The starting design was a 93-residue minibinder that laid its second and fifth helices against the BRCT domain of human RNA polymerase II subunit A C-terminal domain phosphatase. All structures here were modeled, and every effect on binding is a prediction drawn from them, not a measurement.

Target sequence: LKSKVLADVAIIFSGLHPTNFPIEKTREHYHATALGAKILTRLVLSPDAPDRATHLIAARAGTEKVLQAQECGHLHVVNPDWLWSCLERWDKVEEQLFPL

Starting design: SRFERRVAELVALASRYRGRPLTPFEVDEVRAQARRVWGGRSDAEWERIHRALVRFIDEARRDPDHEAVGKRVARETGVPFGRLLMLFFLVEP

Co-folded model of the target and the binder:
Amino acid sequence: LKSKVLADVAIIFSGLHPTNFPIEKTREHYHATALGAKILTRLVLSPDAPDRATHLIAARAGTEKVLQAQECGHLHVVNPDWLWSCLERWDKVEEQLFPL
Amino acid sequence: SRFERRVAELVALASRYRGRPLTPFEVDEVRAQARRVWGGRSDAEWERIHRALVRFIDEARRDPDHEAVGKRVARETGVPFGRLLMLFFLVEP
Repeated sequence: LKSKVLADVAIIFSGLHPTNFPIEKTREHYHATALGAKILTRLVLSPDAPDRATHLIAARAGTEKVLQAQECGHLHVVNPDWLWSCLERWDKVEEQLFPL
Repeated sequence: SRFERRVAELVALASRYRGRPLTPFEVDEVRAQARRVWGGRSDAEWERIHRALVRFIDEARRDPDHEAVGKRVARETGVPFGRLLMLFFLVEP
């Protein structure tokens, strides 16, 4: 186990990868996992669900996932530089610095 | 441009270590990470990072504890571990 930096983080991605590209082969999956995050394949918005998302990392505004997440109110919606900044600093950085 | 030259160097390095050409998607990934690593950095800093990366890869091929290798290389070269790891994945996933 390389890190606990993102141990309480559950990430879903939007718009970062070609359709049907295997998520487990992506650089985003590798590095998020190395920082301790869980990677989700479904957007689960219920705050009480054990598999709920905490962060949506999105390439652009306006996708269905982004619109759903923005209405949710308890989910962080960040551009991908949030992940890379966490990695470069080896520390969790403030989400509000990385808006869509 | 200097940036595109550095991208080409990383693509060539990754292709050499993987033993195959990179796909267009993989090239796009290299470009994205090169932009993060090189944003505003000098040629001298790039050379230091490049040498650290090559050292990391070569030592990791002889030592399965890649995290320990990478952290030691980062400490000795002054290149942050996260930056080395970003580049390492592009070359040796």

On binder helix 2, F25 met target F21, E29 and Q33 engaged target R27, and R36 reached target D81 and W84. On helix 5, F81, L85, M86 and F89 covered a largely hydrophobic surface including target Y30, L87 and W90, while R83 paired with target E88. Each variant was made by editing the template, meaning the best binder design up to that point.

## Variant 1: F81Y

Binder F81 rested against target W90. With tyrosine in its place, predicted affinity rose, and this variant became the template. Y81 kept the same aromatic contact. Its hydroxyl may suit a partly exposed position, but no new interaction explained the gain.

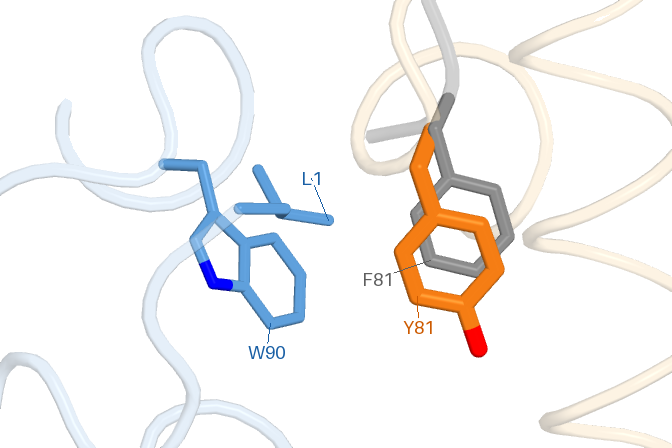
F81Y beside target L1 and W90, with the old side chain gray, the new one orange and target residues blue. Here and below, any dashes link polar atoms that lie close in one sampled model; the discussion ignores those that don't recur across predictions.

## Variant 2: G82A

G82, on helix 5, only grazed target L87 and W90. Alanine was expected to hurt slightly and was not kept. Its methyl group met target L87, while binder E29 traded its salt bridge with target R27 for a hydrogen bond to that residue's backbone. Even this small addition may have nudged the fit.

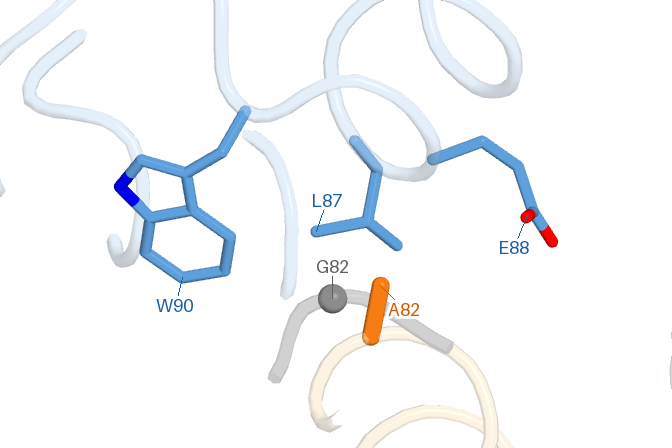
G82A with target L87, E88 and W90.

## Variant 3: M86R

Binder M86 lay against target L87. The arginine variant was predicted to bind more weakly, so methionine stayed. R86 touched target W84 as well as L87, but binder Q33 lost its hydrogen bond to target R27. A charged group was probably costly to shelter beside these hydrophobic residues.

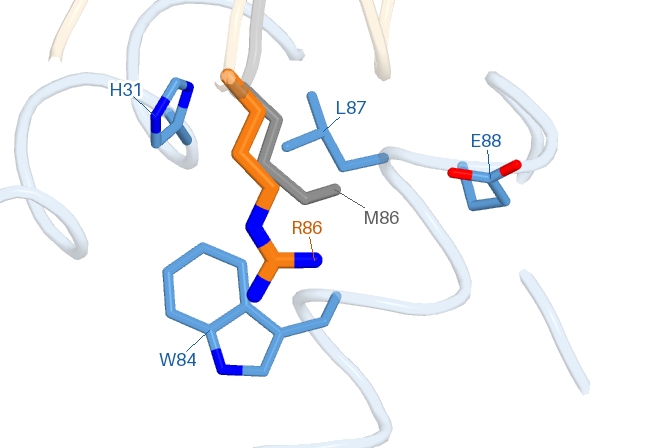
M86R among target H31, W84, L87 and E88.

## Variant 4: Q33A

Q33, on helix 2, leaned on target R27 and hydrogen-bonded to it. Shortening it to alanine was expected to reduce affinity, and the template stood. A33 scarcely reached R27, which also lost its salt bridge with binder E29. New polar links, from binder R36 to target E88 and binder E92 to target Y30, apparently did not compensate.

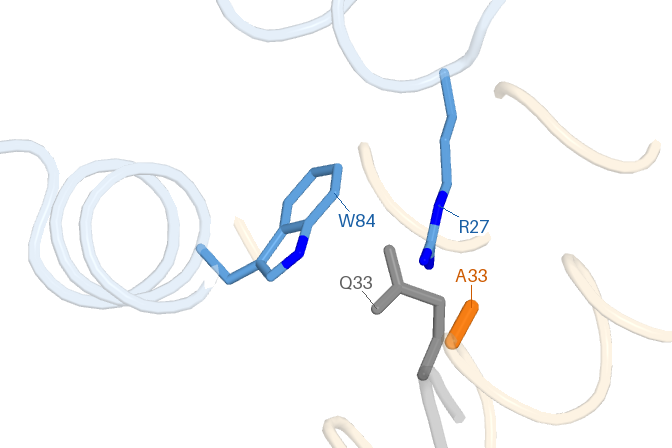
Q33A near target R27 and W84.

## Variant 5: L85I

L85, on helix 5, nestled against target Y30, H31 and W90. Predicted affinity fell sharply with isoleucine, and leucine was retained. The variant could not be placed reliably on the target. Isoleucine has the same volume but branches closer to the backbone, suggesting that this site depends on shape as well as hydrophobicity.

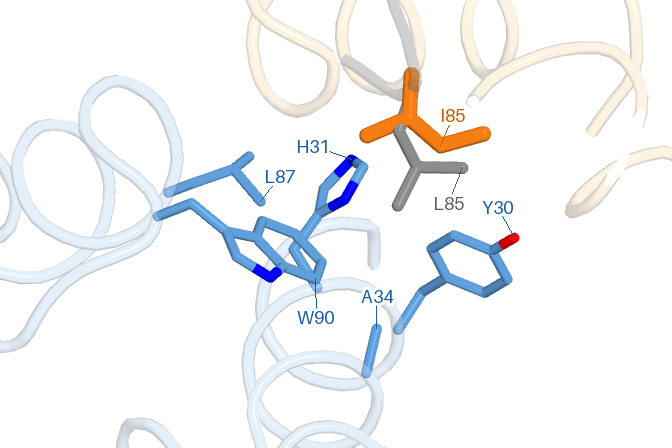
L85I with target Y30, H31, A34, L87 and W90.

## Variant 6: F89D

The ring of binder F89 contacted target R27 and Y30. Aspartate was expected to hurt greatly and was discarded. No dependable bound arrangement emerged. Although an acid might seem a natural partner for R27, a short, charged side chain probably could not replace the broad surface of a ring.

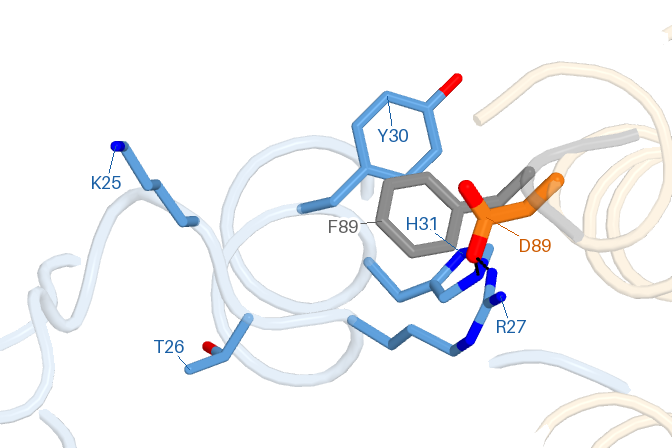
F89D beside target K25, T26, R27, Y30 and H31.

## Variant 7: R83N

Binder R83 formed a salt bridge with target E88. Asparagine was expected to help slightly, and it joined Y81 in the template. N83 hardly reached E88, but binder R36 now paired with that glutamate, and binder M86 gained contact with target W84. The original bridge may have been dispensable because another arginine could take over.

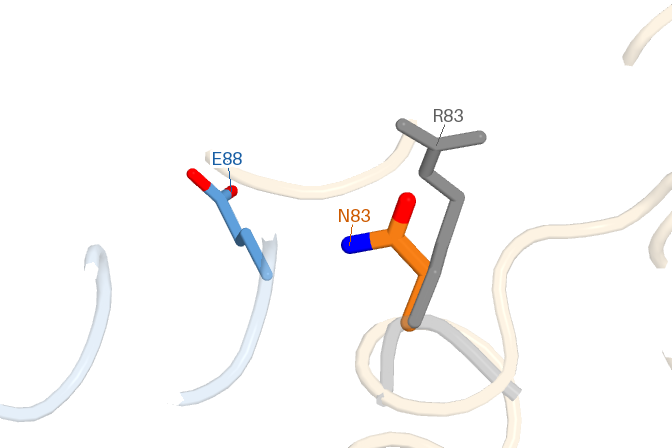
R83N next to target E88.

## Variant 8: A32Y

A32, on helix 2, made only glancing contact with target R27. With tyrosine there, the design was predicted to bind far more weakly and was set aside. Y32 reached target R27, H31 and W84, but the binder shifted. Its F25 and D28 gained interactions with R27 while its E29 and Q33 lost some, suggesting that the ring made room for itself at its neighbors' expense.

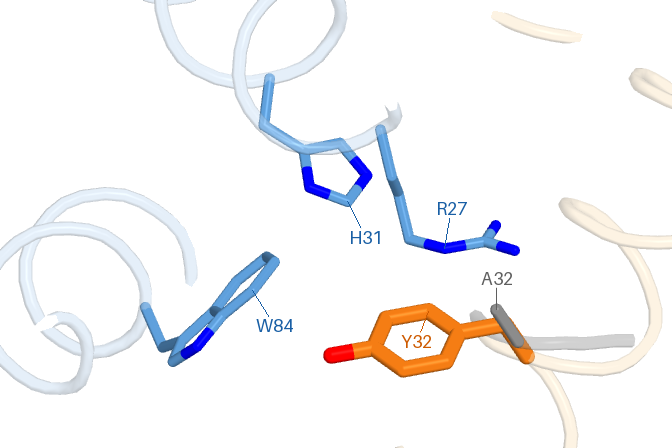
A32Y near target R27, H31 and W84, with the old binder laid onto the new pose.

## Variant 9: K71R+L85A

K71, on helix 4, touched target L1, and binder L85 sat against target Y30 and H31. Together the edits were expected to reduce affinity greatly, and neither was kept. The binder's placement became uncertain. Loss of leucine's hydrophobic bulk is a plausible cause, though its effect cannot be separated from that of K71R.

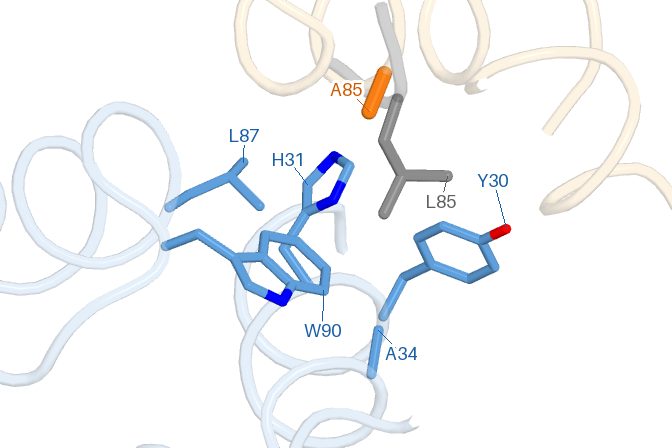
L85A among target Y30, H31, A34, L87 and W90.

## Variant 10: Q33V

Binder Q33 still lay along target R27 and hydrogen-bonded to it. Valine left predicted affinity about the same, and the template kept glutamine. V33 made little contact with R27; elsewhere, binder F25 gained target P18 and binder M86 lost target E88. The hydrogen bond thus seemed dispensable, and the contacts did not clearly explain why valine fared better than alanine.

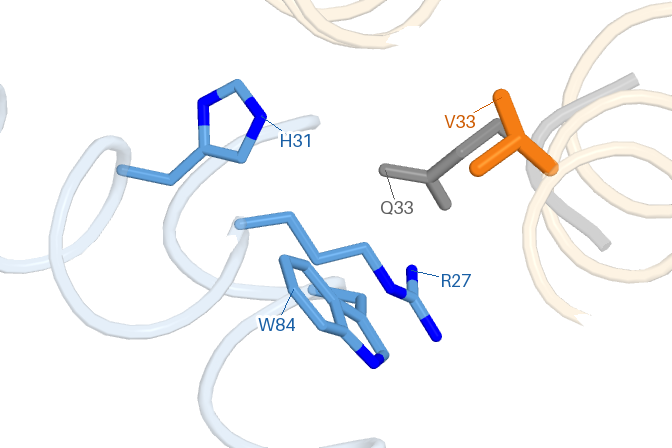
Q33V with target R27, H31 and W84.

## Variant 11: N83R+F89Y

Binder N83 only brushed target E88, while binder F89 covered target T26, R27 and Y30. This variant was predicted to bind far more tightly and became the template. R83 recovered its salt bridge with E88, which binder R36 gave up. Y89 kept the ring's contacts, added target H31 and hydrogen-bonded to the backbone of R27.

Because N83R merely reversed an earlier edit, the design differed from variant 1 only by F89Y. That points to tyrosine as the source of the gain, perhaps through a fuller fit combined with a polar anchor.

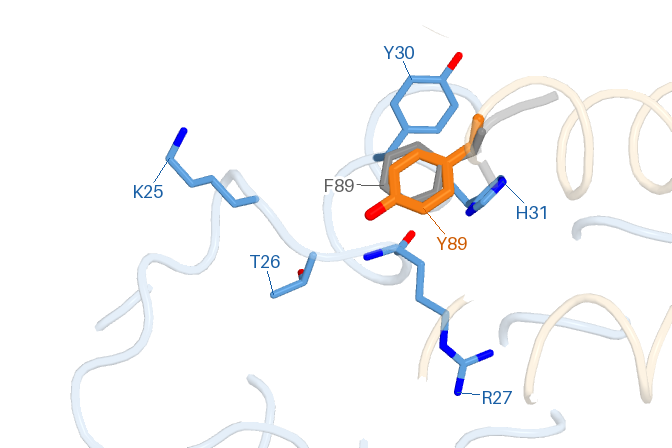
F89Y beside target K25, T26, R27, Y30 and H31.

## Variant 12: K71W

In this template, binder K71 rested on target W90. Tryptophan was expected to hurt, though with some doubt, and lysine stayed. W71 touched the same residue and found no further partner, so the contacts offered no clear explanation.

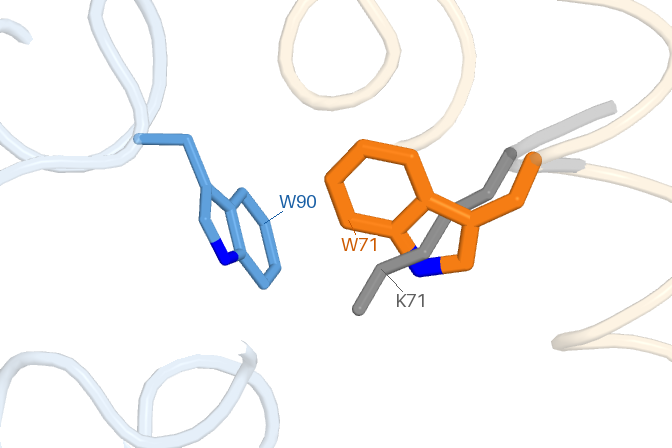
K71W next to target W90.

## Variant 13: F25M+L85T

Binder F25 lay against target loop residues F21 and T26, and binder L85 against target Y30, H31 and W90. Predicted affinity fell steeply, and the pair was dropped. Modeling gave no trustworthy placement. Threonine is polar and branches near the backbone, so it probably suited the aromatic site poorly, but losing the F25 ring may also have mattered.

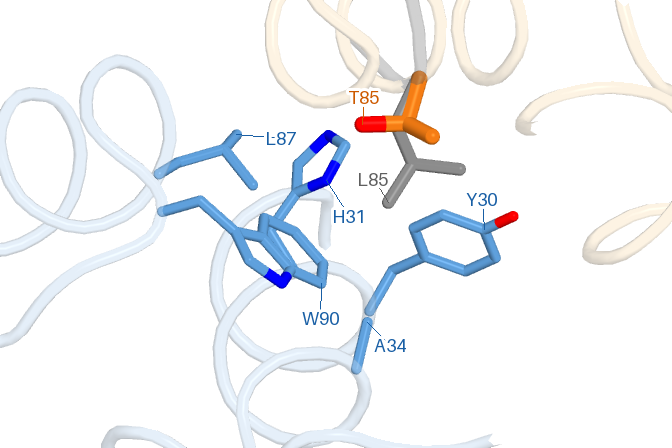
L85T with target Y30, H31, A34, L87 and W90.

## Variant 14: Q33Y

Binder Q33, the hydrogen-bonding partner of target R27, was replaced with tyrosine. The edit was expected to reduce affinity greatly and was not adopted. Y33 still touched R27 but hydrogen-bonded to target H31 instead. Binder L85 and Y89 both lost contact with H31, and binder E29 no longer lay against R27. The large ring probably disturbed the fit of both helices.

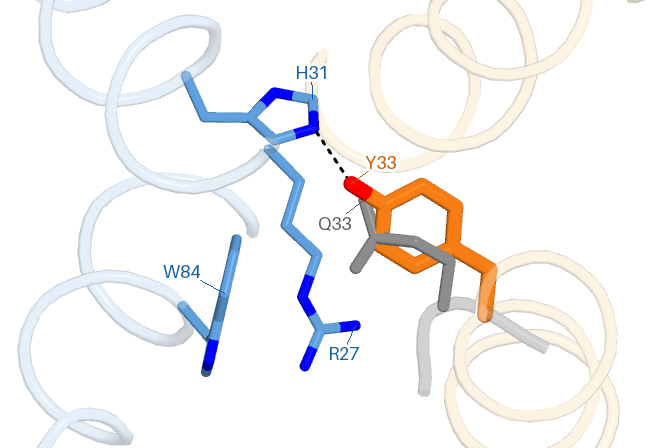
Q33Y near target R27, H31 and W84.

## Variant 15: E29N+Y89I

Binder E29 and Y89 both touched target R27 and hydrogen-bonded to its backbone, with E29 also close to the like-charged target E88's counterpart on this helix, E28. The variant was predicted to bind much more weakly, leaving the template unchanged. N29 removed the charge repulsion and still bonded to R27, while I89 lost the backbone bond and contact with target T26. Losing the ring may have been costly, but neither edit was tested alone.

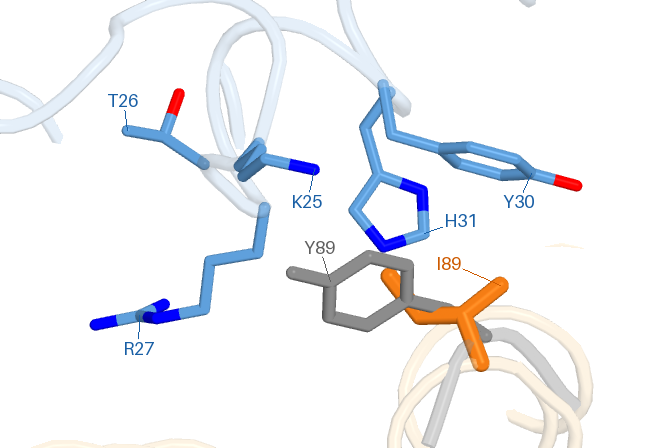
Y89I beside target K25, T26, R27, Y30 and H31.

## Variant 16: Y89H+E92M

Binder Y89 spanned target T26, R27, Y30 and H31, and binder loop residue E92 hydrogen-bonded to Y30. Predicted affinity was essentially unchanged, and the template was retained. H89 contacted only R27 and Y30, M92 found no lasting partner, and binder Q33 gained target W84. The hydrogen bonds at both edited positions vanished, so a ring at 89 may matter more than those bonds, unless the edits offset each other.

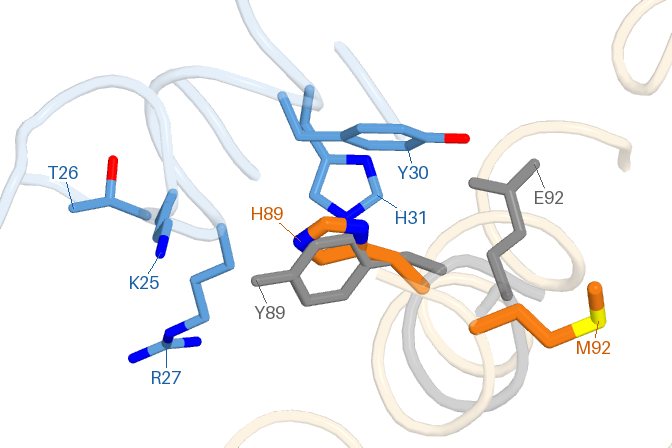
Y89H+E92M with target K25, T26, R27, Y30 and H31.

## Variant 17: M86N

Binder M86 contacted target L87. Asparagine was expected to hurt and was not carried forward. N86 still met L87, and binder R41 paired with target E88, but binder E29 fitted less closely against target R27 and binder L85 lost target H31. As with arginine, a polar group seemed a poor substitute for methionine on this hydrophobic patch.

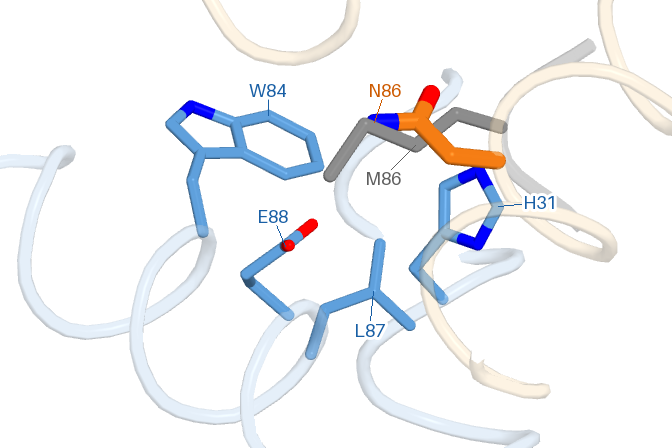
M86N among target H31, W84, L87 and E88.

## Variant 18: F25L+Q33H

Binder F25 touched target F21 and T26, while binder Q33 engaged target R27. Predicted affinity fell by a wide margin, and neither edit was kept. L25 had no stable contact, whereas H33 preserved the hydrogen bond to R27 and added target H31 and W84. Release of the target loop, crowding by the histidine, or both could account for the loss.

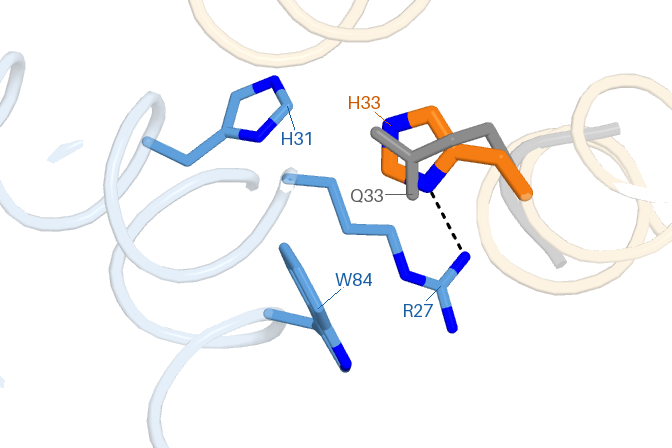
Q33H near target R27, H31 and W84.

## The resulting design

The best design overall was variant 11, which differed from the start by F81Y+F89Y. It was predicted to bind far more tightly than the starting design, and its interface was modeled with confidence.

Final sequence: SRFERRVAELVALASRYRGRPLTPFEVDEVRAQARRVWGGRSDAEWERIHRALVRFIDEARRDPDHEAVGKRVARETGVPYGRLLMLFYLVEP

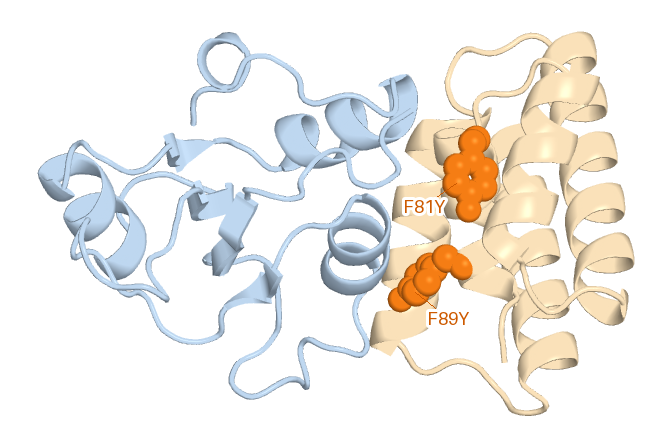
The final complex, with the target pale blue, the binder pale orange and the side chains changed by F81Y+F89Y as orange spheres.

## What the target favors

On binder helix 5, the predictions favor leucine at 85 against target Y30, H31 and W90, flanked by tyrosine at 81 on target W90 and nonpolar methionine at 86 on target L87. Position 89 favors an aromatic ring across target R27 and Y30, with tyrosine preferred to phenylalanine. Glycine has a slight edge over alanine at 82, and the salt bridge from 83 appears optional.

On helix 2, they favor a small residue at 32 and glutamine or valine at 33. Keeping binder F25 against the target loop and binder E29 against target R27 also looks prudent, although that evidence comes from paired edits.

The predictions argue against replacing binder L85, placing polar side chains at 86 or aspartate at 89, and introducing bulky rings at 32 or 33, where new contacts came at the cost of existing ones.